# An antibody Fv against a ParE-like toxin domain

The antibody covers a surface of short strands and connecting loops, edged by helices, where exposed hydrophobic side chains lie among lysines and arginines. This surface belongs to a ParE-like toxin domain-containing protein from Enterobacterales.

Target: MKMTELVPGVLTSPGVPPASQRKAVEQVNRFRRGERNYHELKERGFGYFKIDVGPDWRLLSRNKGLTWALLSHERYNNMRLK

Starting Fv: VH: EVQLVQSGAEVKKPGASVKVSCKASGYTLKYYVIHWVRQAPGQGLEWIGGIVAVSGQTIYRRKFQGRVTMTADTSTSTVYMELSSLRSEDTAVYYCAREYLLSPAYWGQGTLVTVSS VL: DVQVTQSPSSLSASVGDRVTITCRSSQSLTRLDIFPTLSWYLHKPGKAPQLLIYEIDNRFSGVPDRFSGSGSGTDFTLTISSLQPEDFATYYCMQSYDHQVTFGQGTKVEIK

Structure prediction before any mutation:
């Protein structure tokens, strides 16, 4: 539940390995440079964006890429299925 | 120290446009989300939209889609909000605010925009 | 869009009173996500709004301990444990659950 700010516009859940945090920040930097490294989740018209960070982590944006949250793959899947 | 300084008060006629600026003092806005929020006389707070300065990526409140444009100039650490086709109900104090953990947290001083016929 | 509605619209209280303001969202803010985005603001005439509480229950920097937030699902609460004279203001809840941010209509707190 408690998120912390990793860098401006990138939030992290607790327990994310430092290497995965660094990869996540780089993915957001690529997005901010205009790269299309994301998938748009159009279910129910929510307009969420997703970026994969290795097999275990996911970046989710609920505001079309302005702010990103770093989640475990399991927690991301539970959110999506419900 | 986080400090946002907004441009001065404006008086406009209906149908005109207004462009309000919001400048960061002493730091770069590059990676921050800046929100715009207004309060009309006797009304509550109303969110207008937000922008990330480095990419120019914006999100607008649906009600303002088509009338609002937000832009950023990272070289001057300034963001802008332009509202077109002004009406009397657009009379309000307009605030910019820097985001912290998805919440507008550090606010500019506000800019009064008066729309009078 | 997710709407938030505050209760009461206004209240009067004495210095030292415990004050509770509620915020109800049109959708669960905790059902589909791992982090809720429900915040509380204080707003005084002629001044910019001030962030009090973020992520339901975290006090923002410099906010006195008498302010606390709680809640889950659709029901959230701001509590002022011992009202002070400087707490006269209008209070707003705000949700940023999706990309359409909305504020509650406000609760005006008046000191008797």
């Amino acid at each position: 539940m408690k998120m912390t700010e990793l860098v401006p516009g990138v939030l992290t859940s607790p327990g994310v390995p430092p290497a995965s945090q660094r990869k996540a920040v780089e993915q957001v930097n690529r997005f901010r440079r205009g790269e299309r490294n994301y998938h748009e989740l159009k279910e129910r018209g929510f307009g969420y964006f997703k970026i994969d960070v290795g097999p275990d982590w996911r970046l989710l944006s609920r505001n079309k890429g302005l702010t990103w949250a770093l989640l475990s793959h399991e927690r991301y899947n539970n959110m999506r299925l419900k | 120290e986080v400090q946002l300084v907004q441009s001065g008060a404006e008086v406009k006629k209906p149908g005109a446009s207004v462009k309000v600026s919001c400048k960061a003092s002493g730091y770069t806005l590059k990676y921050y989300v800046i929100h715009w929020v207004r309060q009309a006389p006797g009304q509550g707070l109303e969110w207008i939209g937000g922008i990330v300065a480095v990419s120019g990526q914006t999100i607008y409140r649906r009600k303002f889609q088509g009338r609002v444009t937000m832009t950023a100039d990272t070289s001057t650490s300034t963001v802008y909000m332009e509202l077109s086709s002004l009406r009397s109900e657009d009379t309000a104090v307009y605030y910019c605010a820097r985001e912290y953990l998805l919440s507008p947290a550090y606010w500019g001083q506000g800019t009064l925009v008066t729309v009078s016929s | 869009d997710v709407q938030v509605t505050q209760s009461p619209s206004s209240l009067s209280a004495s210095v030292g009173d415990r004050v509770t303001i509620t915020c109800r969202s049109s959708q669960s803010l905790t059902r589909l996500d791992i982090f809720p985005t429900l915040s509380w603001y204080l707003h005084k005439p002629g001044k910019a709004p001030q962030l009090l509480i973020y992520e339901i229950d975290n006090r923002f920097s410099g906010v006195p301990d008498r302010f606390s937030g709680s809640g889950s699902g659709t029901d959230f609460t701001l509590t002022i444990s011992s009202l002070q004279p400087e707490d006269f203001a209008t209070y707003y809840c705000m949700q940023s659950y999706d990309h359409q941010v909305t504020f509650g209509q406000g609760t005006k707190v008046e000191i008797k």

All structures here are computed, and every outcome is an assessment of a predicted interface rather than a measurement. H: and L: mark the antibody's heavy and light chains, each numbered sequentially, and target residues have no prefix. Each design is made from the working design, the best so far, and compared with it.

## The CDR2 loops at the rim

The first design is H:Q57→R + L:N58→Y. H:Q57 lies against L66 and hydrogen-bonds to the backbone of K64, while L:N58 hydrogen-bonds to K2. The pair is computed to be strongly favorable and gives the new working design. The arginine keeps the backbone bond and reaches F31, and the tyrosine rests against K2. Each sets a long basic side chain beside an aromatic ring, a plausible source of the gain, though their shares are not separated.

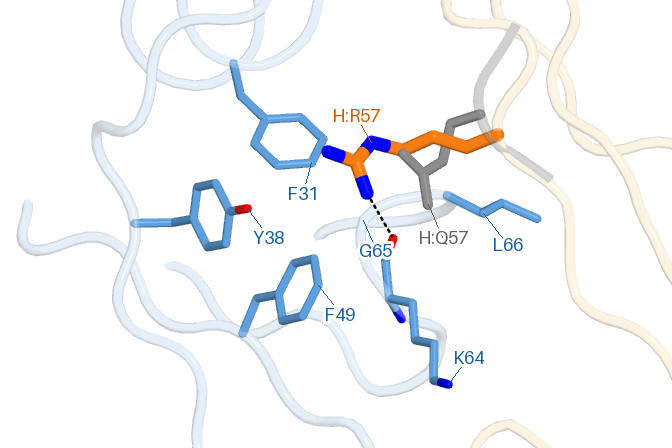
H:Q57→R near F31, K64 and L66, with the old side chain gray, the new one orange and target residues blue. Here and below, any dashes link polar atoms that lie close in one sampled model; the description keeps to bonds found in a majority of the models.

## The surface around L66 and T67

In H:V33→P + H:Y100→H + H:A105→G, only the valine has a steady target contact, with L66. The combination is predicted to be harmful and is dropped. Proline still touches L66 and the other two positions remain out of contact, but H:R57 loses its bond to K64. The cost may be indirect, through the shape or flexibility of CDR-H3.

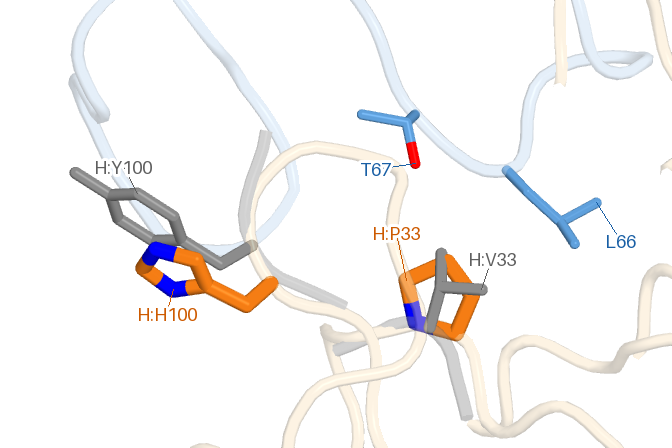
H:V33→P and H:Y100→H, shown with L66 and T67.

H:V33→P + H:L102→D + L:F35→M alters the same valine, a leucine resting on T67, and a phenylalanine lying against M3, R62, A69 and L71. By the model, this design is far less likely to bind, and it is discarded. It cannot be placed reliably on the target, so its contacts are unknown. Replacing two central hydrophobic residues at once is a possible cause.

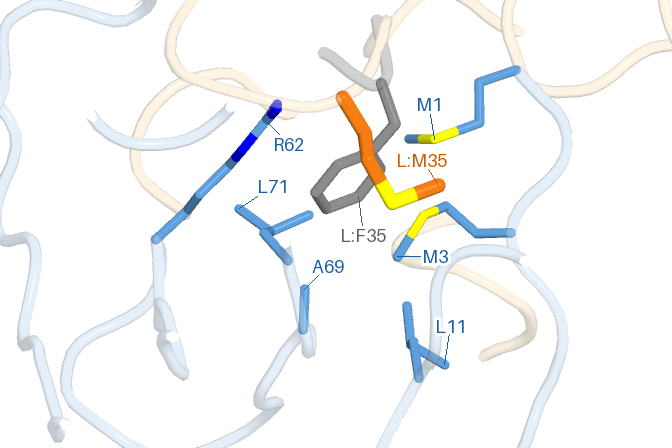
L:F35→M among M3, R62, A69 and L71, with the variant overlaid on the earlier design's pose.

H:V52→L + L:L32→A changes residues that touch L66 and M79, respectively. The result is computed to be unfavorable, so the working design stands. H:L52 still meets L66, while the alanine only grazes R75. Hydrogen bonds to R62 also rearrange: L:F35 and L:T37 lose theirs and L:Y97 gains one. The larger heavy-chain residue may shift how the Fv sits.

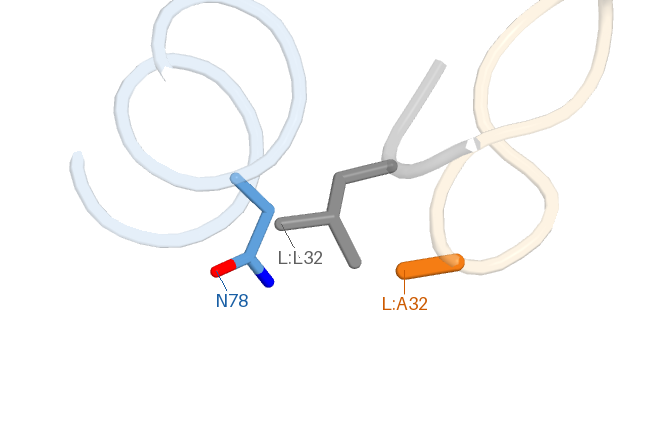
L:L32→A near N78, with the old binder overlaid on the new pose.

Both sites in H:E99→D + H:L102→D face T67, the glutamate through a hydrogen bond and the leucine through packing. These mutations are predicted to be harmful and are not kept. H:D102 forms a salt bridge with R62 and a hydrogen bond to T67, but the shorter H:D99 hardly reaches T67, and L:T37 releases R62. The new bonds may not repay the cost of stripping water from a carboxylate.

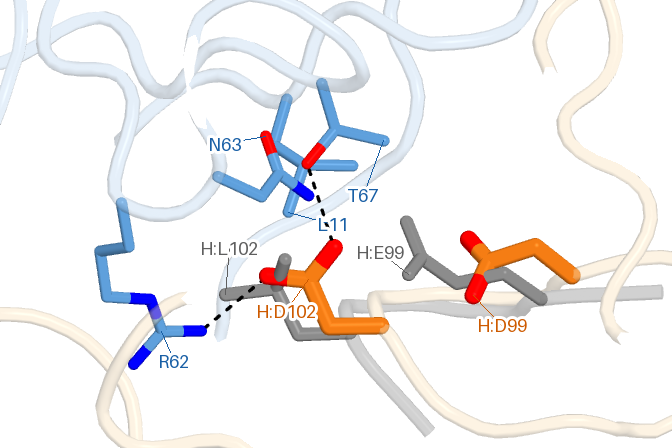
H:L102→D and H:E99→D beside L11, R62 and T67.

## The strands, the K64 loop and the M79 edge

Next comes H:L101→H + L:I34→L + L:H99→E. H:L101 covers M3, T4 and L11, and L:I34 touches M1, L71, R75 and M79. L:H99 lies against F46, N63 and K64, with hydrogen bonds to the backbones of F46 and R62. This design is more likely to bind, by the model, and becomes the working design. L:E99 makes a salt bridge with K64, L:L34 moves onto L60 and R62, and H:H101 retains M3 and L11. Nearby, L:V2 and L:Q27 now meet F46. Charge pairing and repacking could both contribute, and no single mutation can be credited.

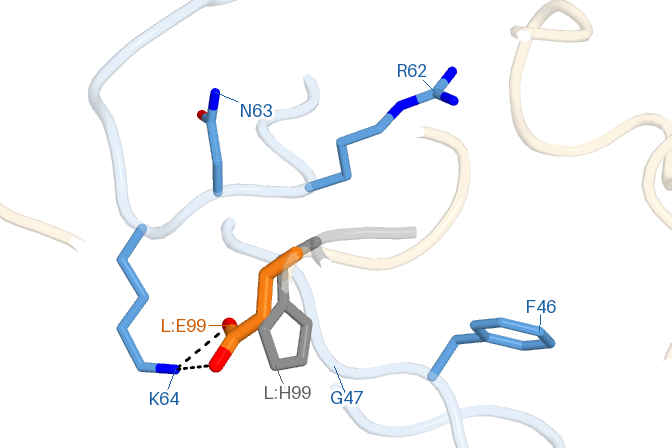
L:H99→E beside F46, R62, N63 and K64.

L:L32→A + L:D98→T replaces a leucine on M79 and an aspartate on F46. The pair is predicted to be harmless but brings no gain, so it is not adopted. Threonine keeps the F46 contact, although L:V2 and L:Q27 lose theirs, and alanine only brushes M79 and K82. The leucine appears dispensable, which points to H:V52→L as the likelier liability in the earlier pairing.

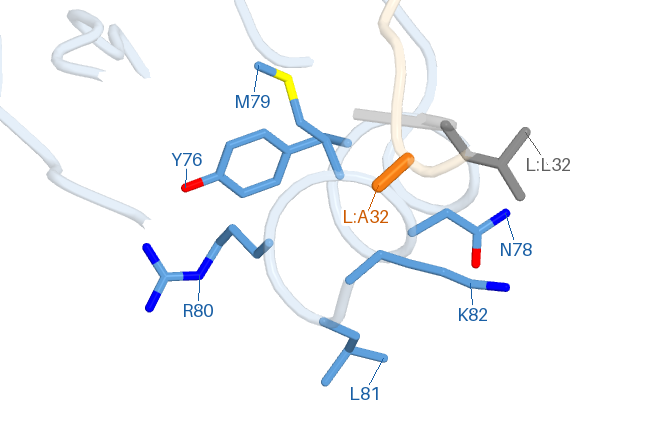
L:L32→A near M79 and K82.

H:V33→P + H:L102→D revisits the valine on L66 and the leucine that now touches both R62 and T67. The change is computed to be unfavorable and is set aside. Aspartate again pairs with R62 and bonds to T67, while proline touches L66 and T67. However, H:E99 and H:R57 lose their hydrogen bonds to the target. A new salt bridge apparently need not help when its neighbors are disturbed.

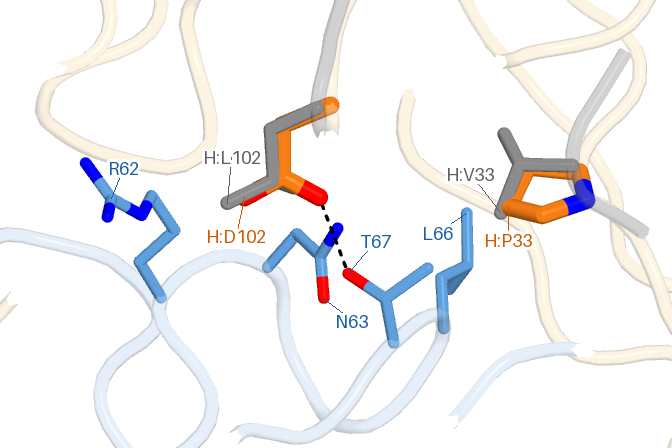
H:L102→D and H:V33→P with R62, L66 and T67.

In H:H101→Y + L:D33→V, the histidine starts on M3 and L11, and the aspartate lies against Y76, close to the like charge of E43. The model makes this design far less likely to bind, and it is dropped. Tyrosine contacts T4, E5 and L11 and bonds to the E5 backbone, while valine merely skims M1 and R75. H:R57 and H:E99 lose their hydrogen bonds, and H:L102 leaves R62. Any relief of charge repulsion seems outweighed by these losses.

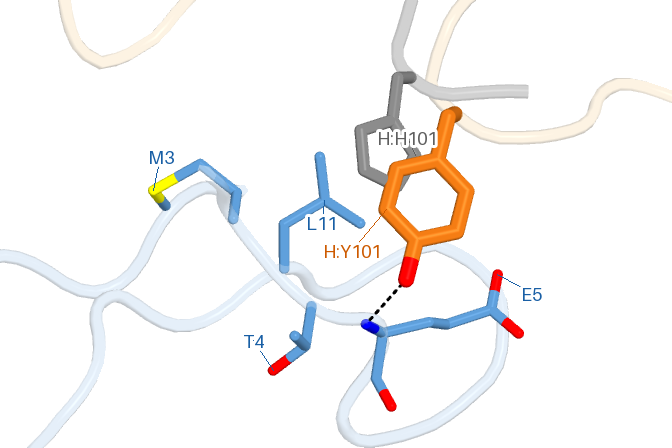
H:H101→Y beside M3, T4, E5 and L11.

H:V33→P + L:L32→A + L:D98→T changes contacts with L66, M79 and F46, in that order. The computed effect is neutral, leaving the working design in place. Proline and threonine keep their partners, and alanine scarcely reaches M79. Since proline is tolerated here, the earlier losses in designs containing it probably owe more to the accompanying mutations.

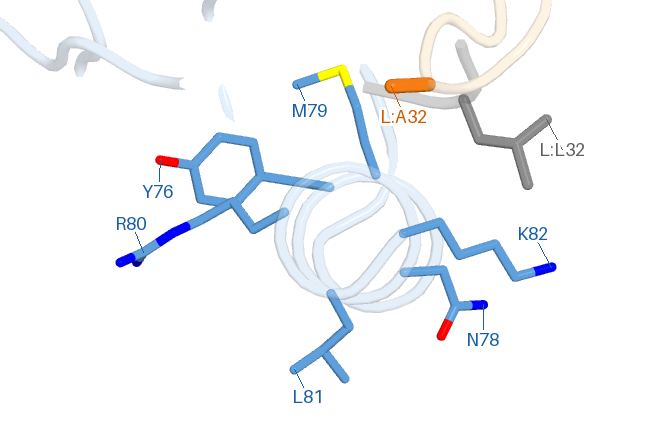
L:L32→A alongside Y76, M79 and K82.

## CDR-L1 and the flanking loops

H:I59→P + L:D33→Y replaces an isoleucine spanning N63, K64 and L66, together with the aspartate on Y76. The pair is predicted to be very harmful and is discarded. No dependable complex emerges, so contacts cannot explain the result. Proline might distort CDR-H2, or tyrosine might be too bulky for its site.

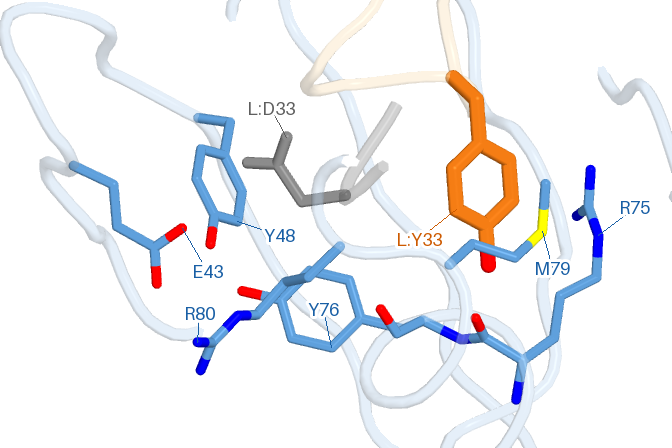
L:D33→Y near E43 and Y76, with the variant overlaid on the earlier design's pose.

H:R57→V + L:L32→I + L:E55→V alters the arginine on F31 and K64, the leucine on M79, and a glutamate at the fringe of M1, K2 and M3. Binding is far less likely, by the model, and the working design stays. The binding geometry is again uncertain. Valine has neither the arginine's reach nor its side-chain hydrogen bonding, which may matter, though the other mutations could share the blame.

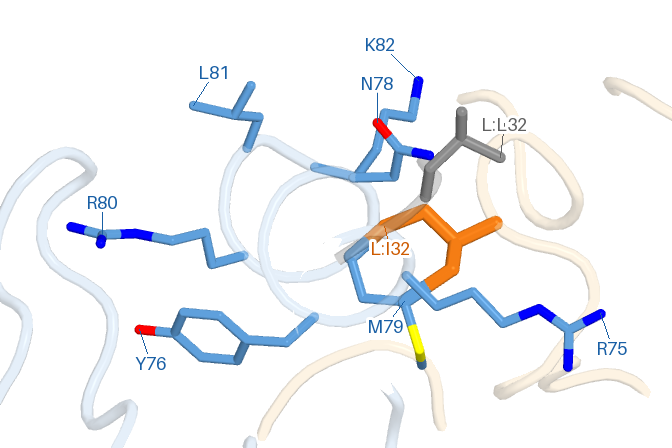
L:L32→I near R75, M79 and K82.

L:L32→A + L:Y58→N shortens the leucine on M79 and reverts the tyrosine, which now lies against K2 and bonds to its backbone. Together they are predicted to be harmless, without benefit, and are not kept. Asparagine makes no steady contact, and alanine just brushes M1 and L81. This suggests that H:R57 supplies most of the first design's gain.

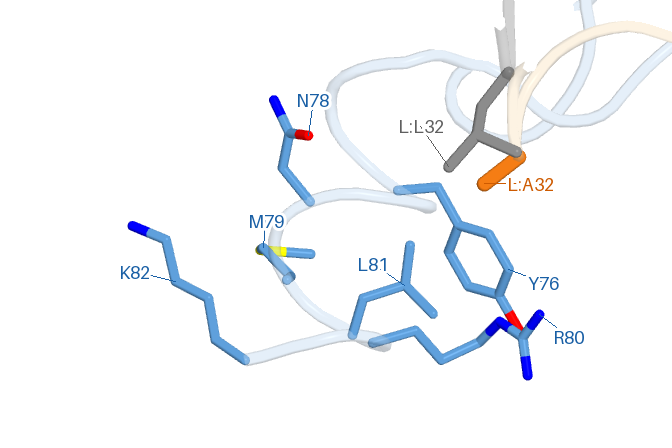
L:L32→A with M79, L81 and K82.

In L:D57→S + L:D98→T, the first aspartate has no steady partner and the second touches F46. This design is about as likely to bind as the working design, by the model, and does not replace it. Serine stays out of contact and threonine remains on F46, so neither negative charge appears necessary.

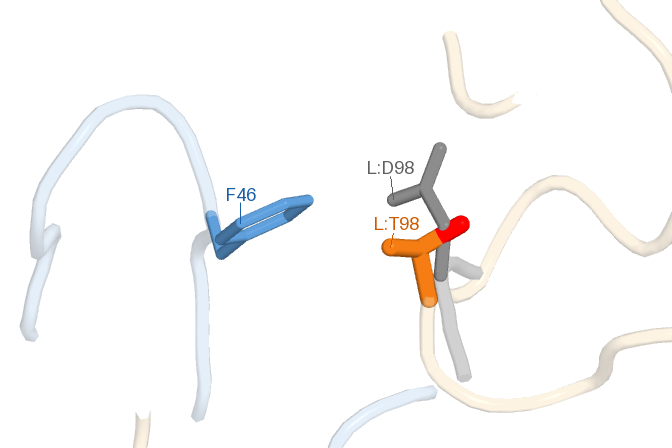
L:D98→T beside F46.

H:I51→L + L:F35→W + L:S96→I involves two marginal contacts, H:I51 with L66 and L:S96 with R62. L:F35 sits on M3, L11 and A69, its backbone bonded to R62. The set is computed to be strongly unfavorable and is dropped. Tryptophan keeps those interactions and adds packing with R62, T67 and W68, while the other two sites stay marginal. Yet H:H101 loses M3 and H:L102 loses R62, suggesting that the larger ring crowds CDR-H3.

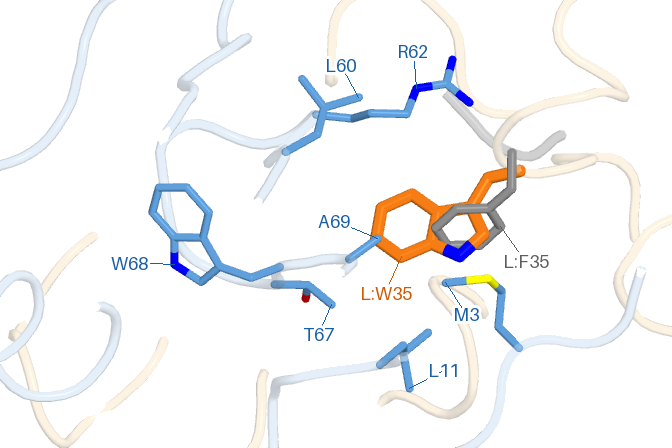
L:F35→W among M3, L11, R62, T67, W68 and A69.

## The R32 and K2 margins and CDR-H3

H:S55→W + L:Y58→K replaces a serine that grazes R32 and the tyrosine on K2. The pair is predicted to be harmful and is not retained. Tryptophan lies against R32 and bonds to its backbone, but H:V54 loses that residue, and the lysine hardly touches M1 and K2. Added bulk at R32 or a positive charge near K2 could be responsible.

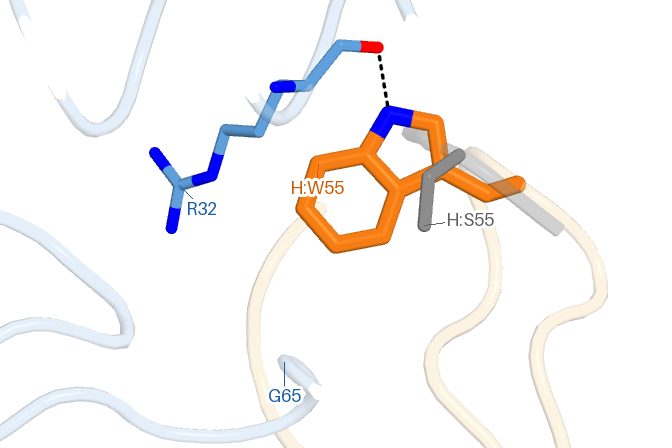
H:S55→W beside R32 and G65.

H:V54→A + L:Y58→E + L:E99→D changes the valine on R32, the tyrosine on K2 and the glutamate paired with K64. The predicted likelihood of binding is essentially unchanged, and the working design stands. Alanine loses contact, L:E58 rests on K2, and L:D99 keeps the salt bridge while adding a backbone bond to R62. Either acid seems able to serve K64.

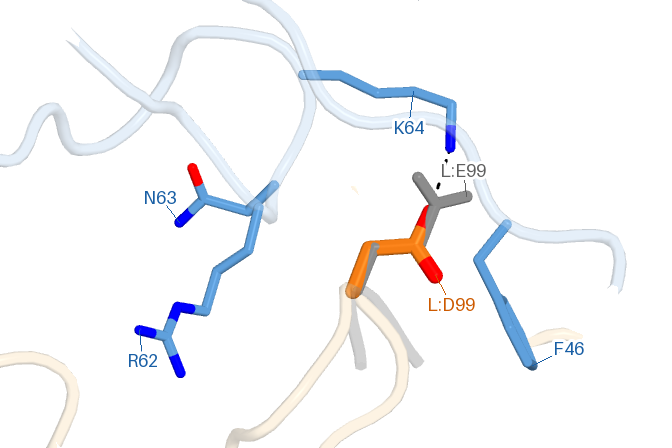
L:E99→D near R62, N63 and K64.

In H:Y31→W + H:L102→H + L:Y54→W, H:Y31 starts on P8 and R32, H:L102 on R62 and T67, and framework residue L:Y54 at the edge of K2. The combination is computed to be strongly unfavorable and is discarded. H:W31 keeps only P8, and L:W54 has no steady contact. Histidine touches L11 and bonds to T67, while H:E99 and H:R57 lose their hydrogen bonds. This fits a preference for leucine at H:102, although the tryptophans may also be costly.

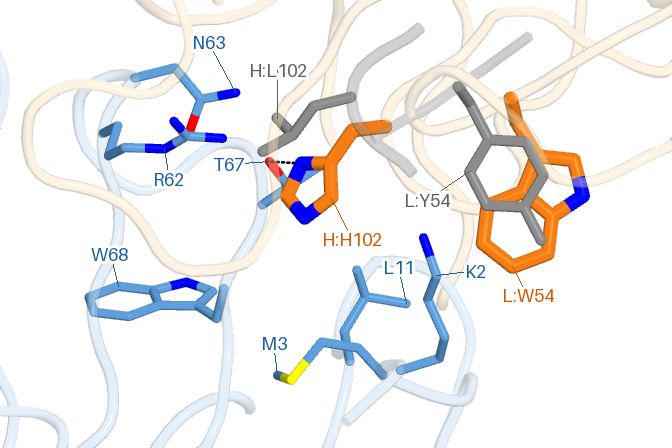
H:L102→H and L:Y54→W with K2, L11, R62 and T67.

## The whole interface

The best design carries H:Q57→R + H:L101→H + L:I34→L + L:N58→Y + L:H99→E. Its interface is confidently predicted, and by the model it is far more likely to bind than the starting Fv.

Final Fv: VH: EVQLVQSGAEVKKPGASVKVSCKASGYTLKYYVIHWVRQAPGQGLEWIGGIVAVSGRTIYRRKFQGRVTMTADTSTSTVYMELSSLRSEDTAVYYCAREYHLSPAYWGQGTLVTVSS VL: DVQVTQSPSSLSASVGDRVTITCRSSQSLTRLDLFPTLSWYLHKPGKAPQLLIYEIDYRFSGVPDRFSGSGSGTDFTLTISSLQPEDFATYYCMQSYDEQVTFGQGTKVEIK

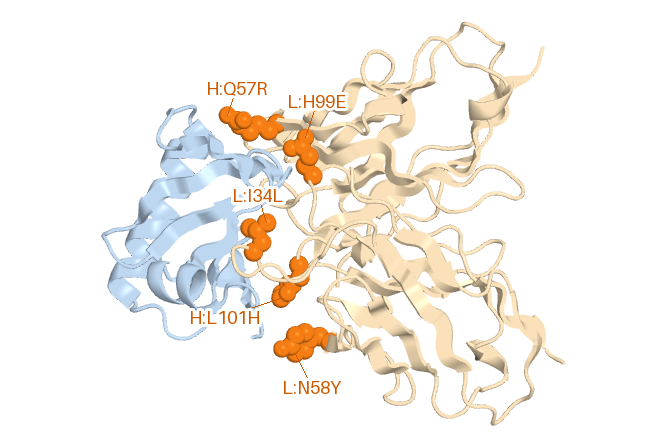
The final complex, with the target pale blue, the binder pale orange and side chains that differ from the start as orange spheres.

The predictions favor a hydrophobic center of moderate bulk: phenylalanine at L:35 over M3, L11 and A69, leucine at H:102 against R62 and T67, and H:V52 and H:I59 around L66. Around this center they favor a long arginine at H:57 reaching F31, an acid at L:99 paired with K64, and a glutamate at H:99 long enough to reach T67. The best design also places H:H101 on M3 and L11, L:L34 on L60 and R62, and L:D33 on Y76. Positions L:32, L:57, L:58 and L:98 appear more permissive.

Because the mutations come in groups, the cautions are inferences. The predictions disfavor aspartate or histidine at H:102, larger side chains at H:52, H:101 and L:35, proline at H:59, and replacement of H:R57 or L:D33 with a hydrophobic residue. Above all, they favor preserving the existing packing and hydrogen bonds along R62 to T67 over adding a contact that displaces them.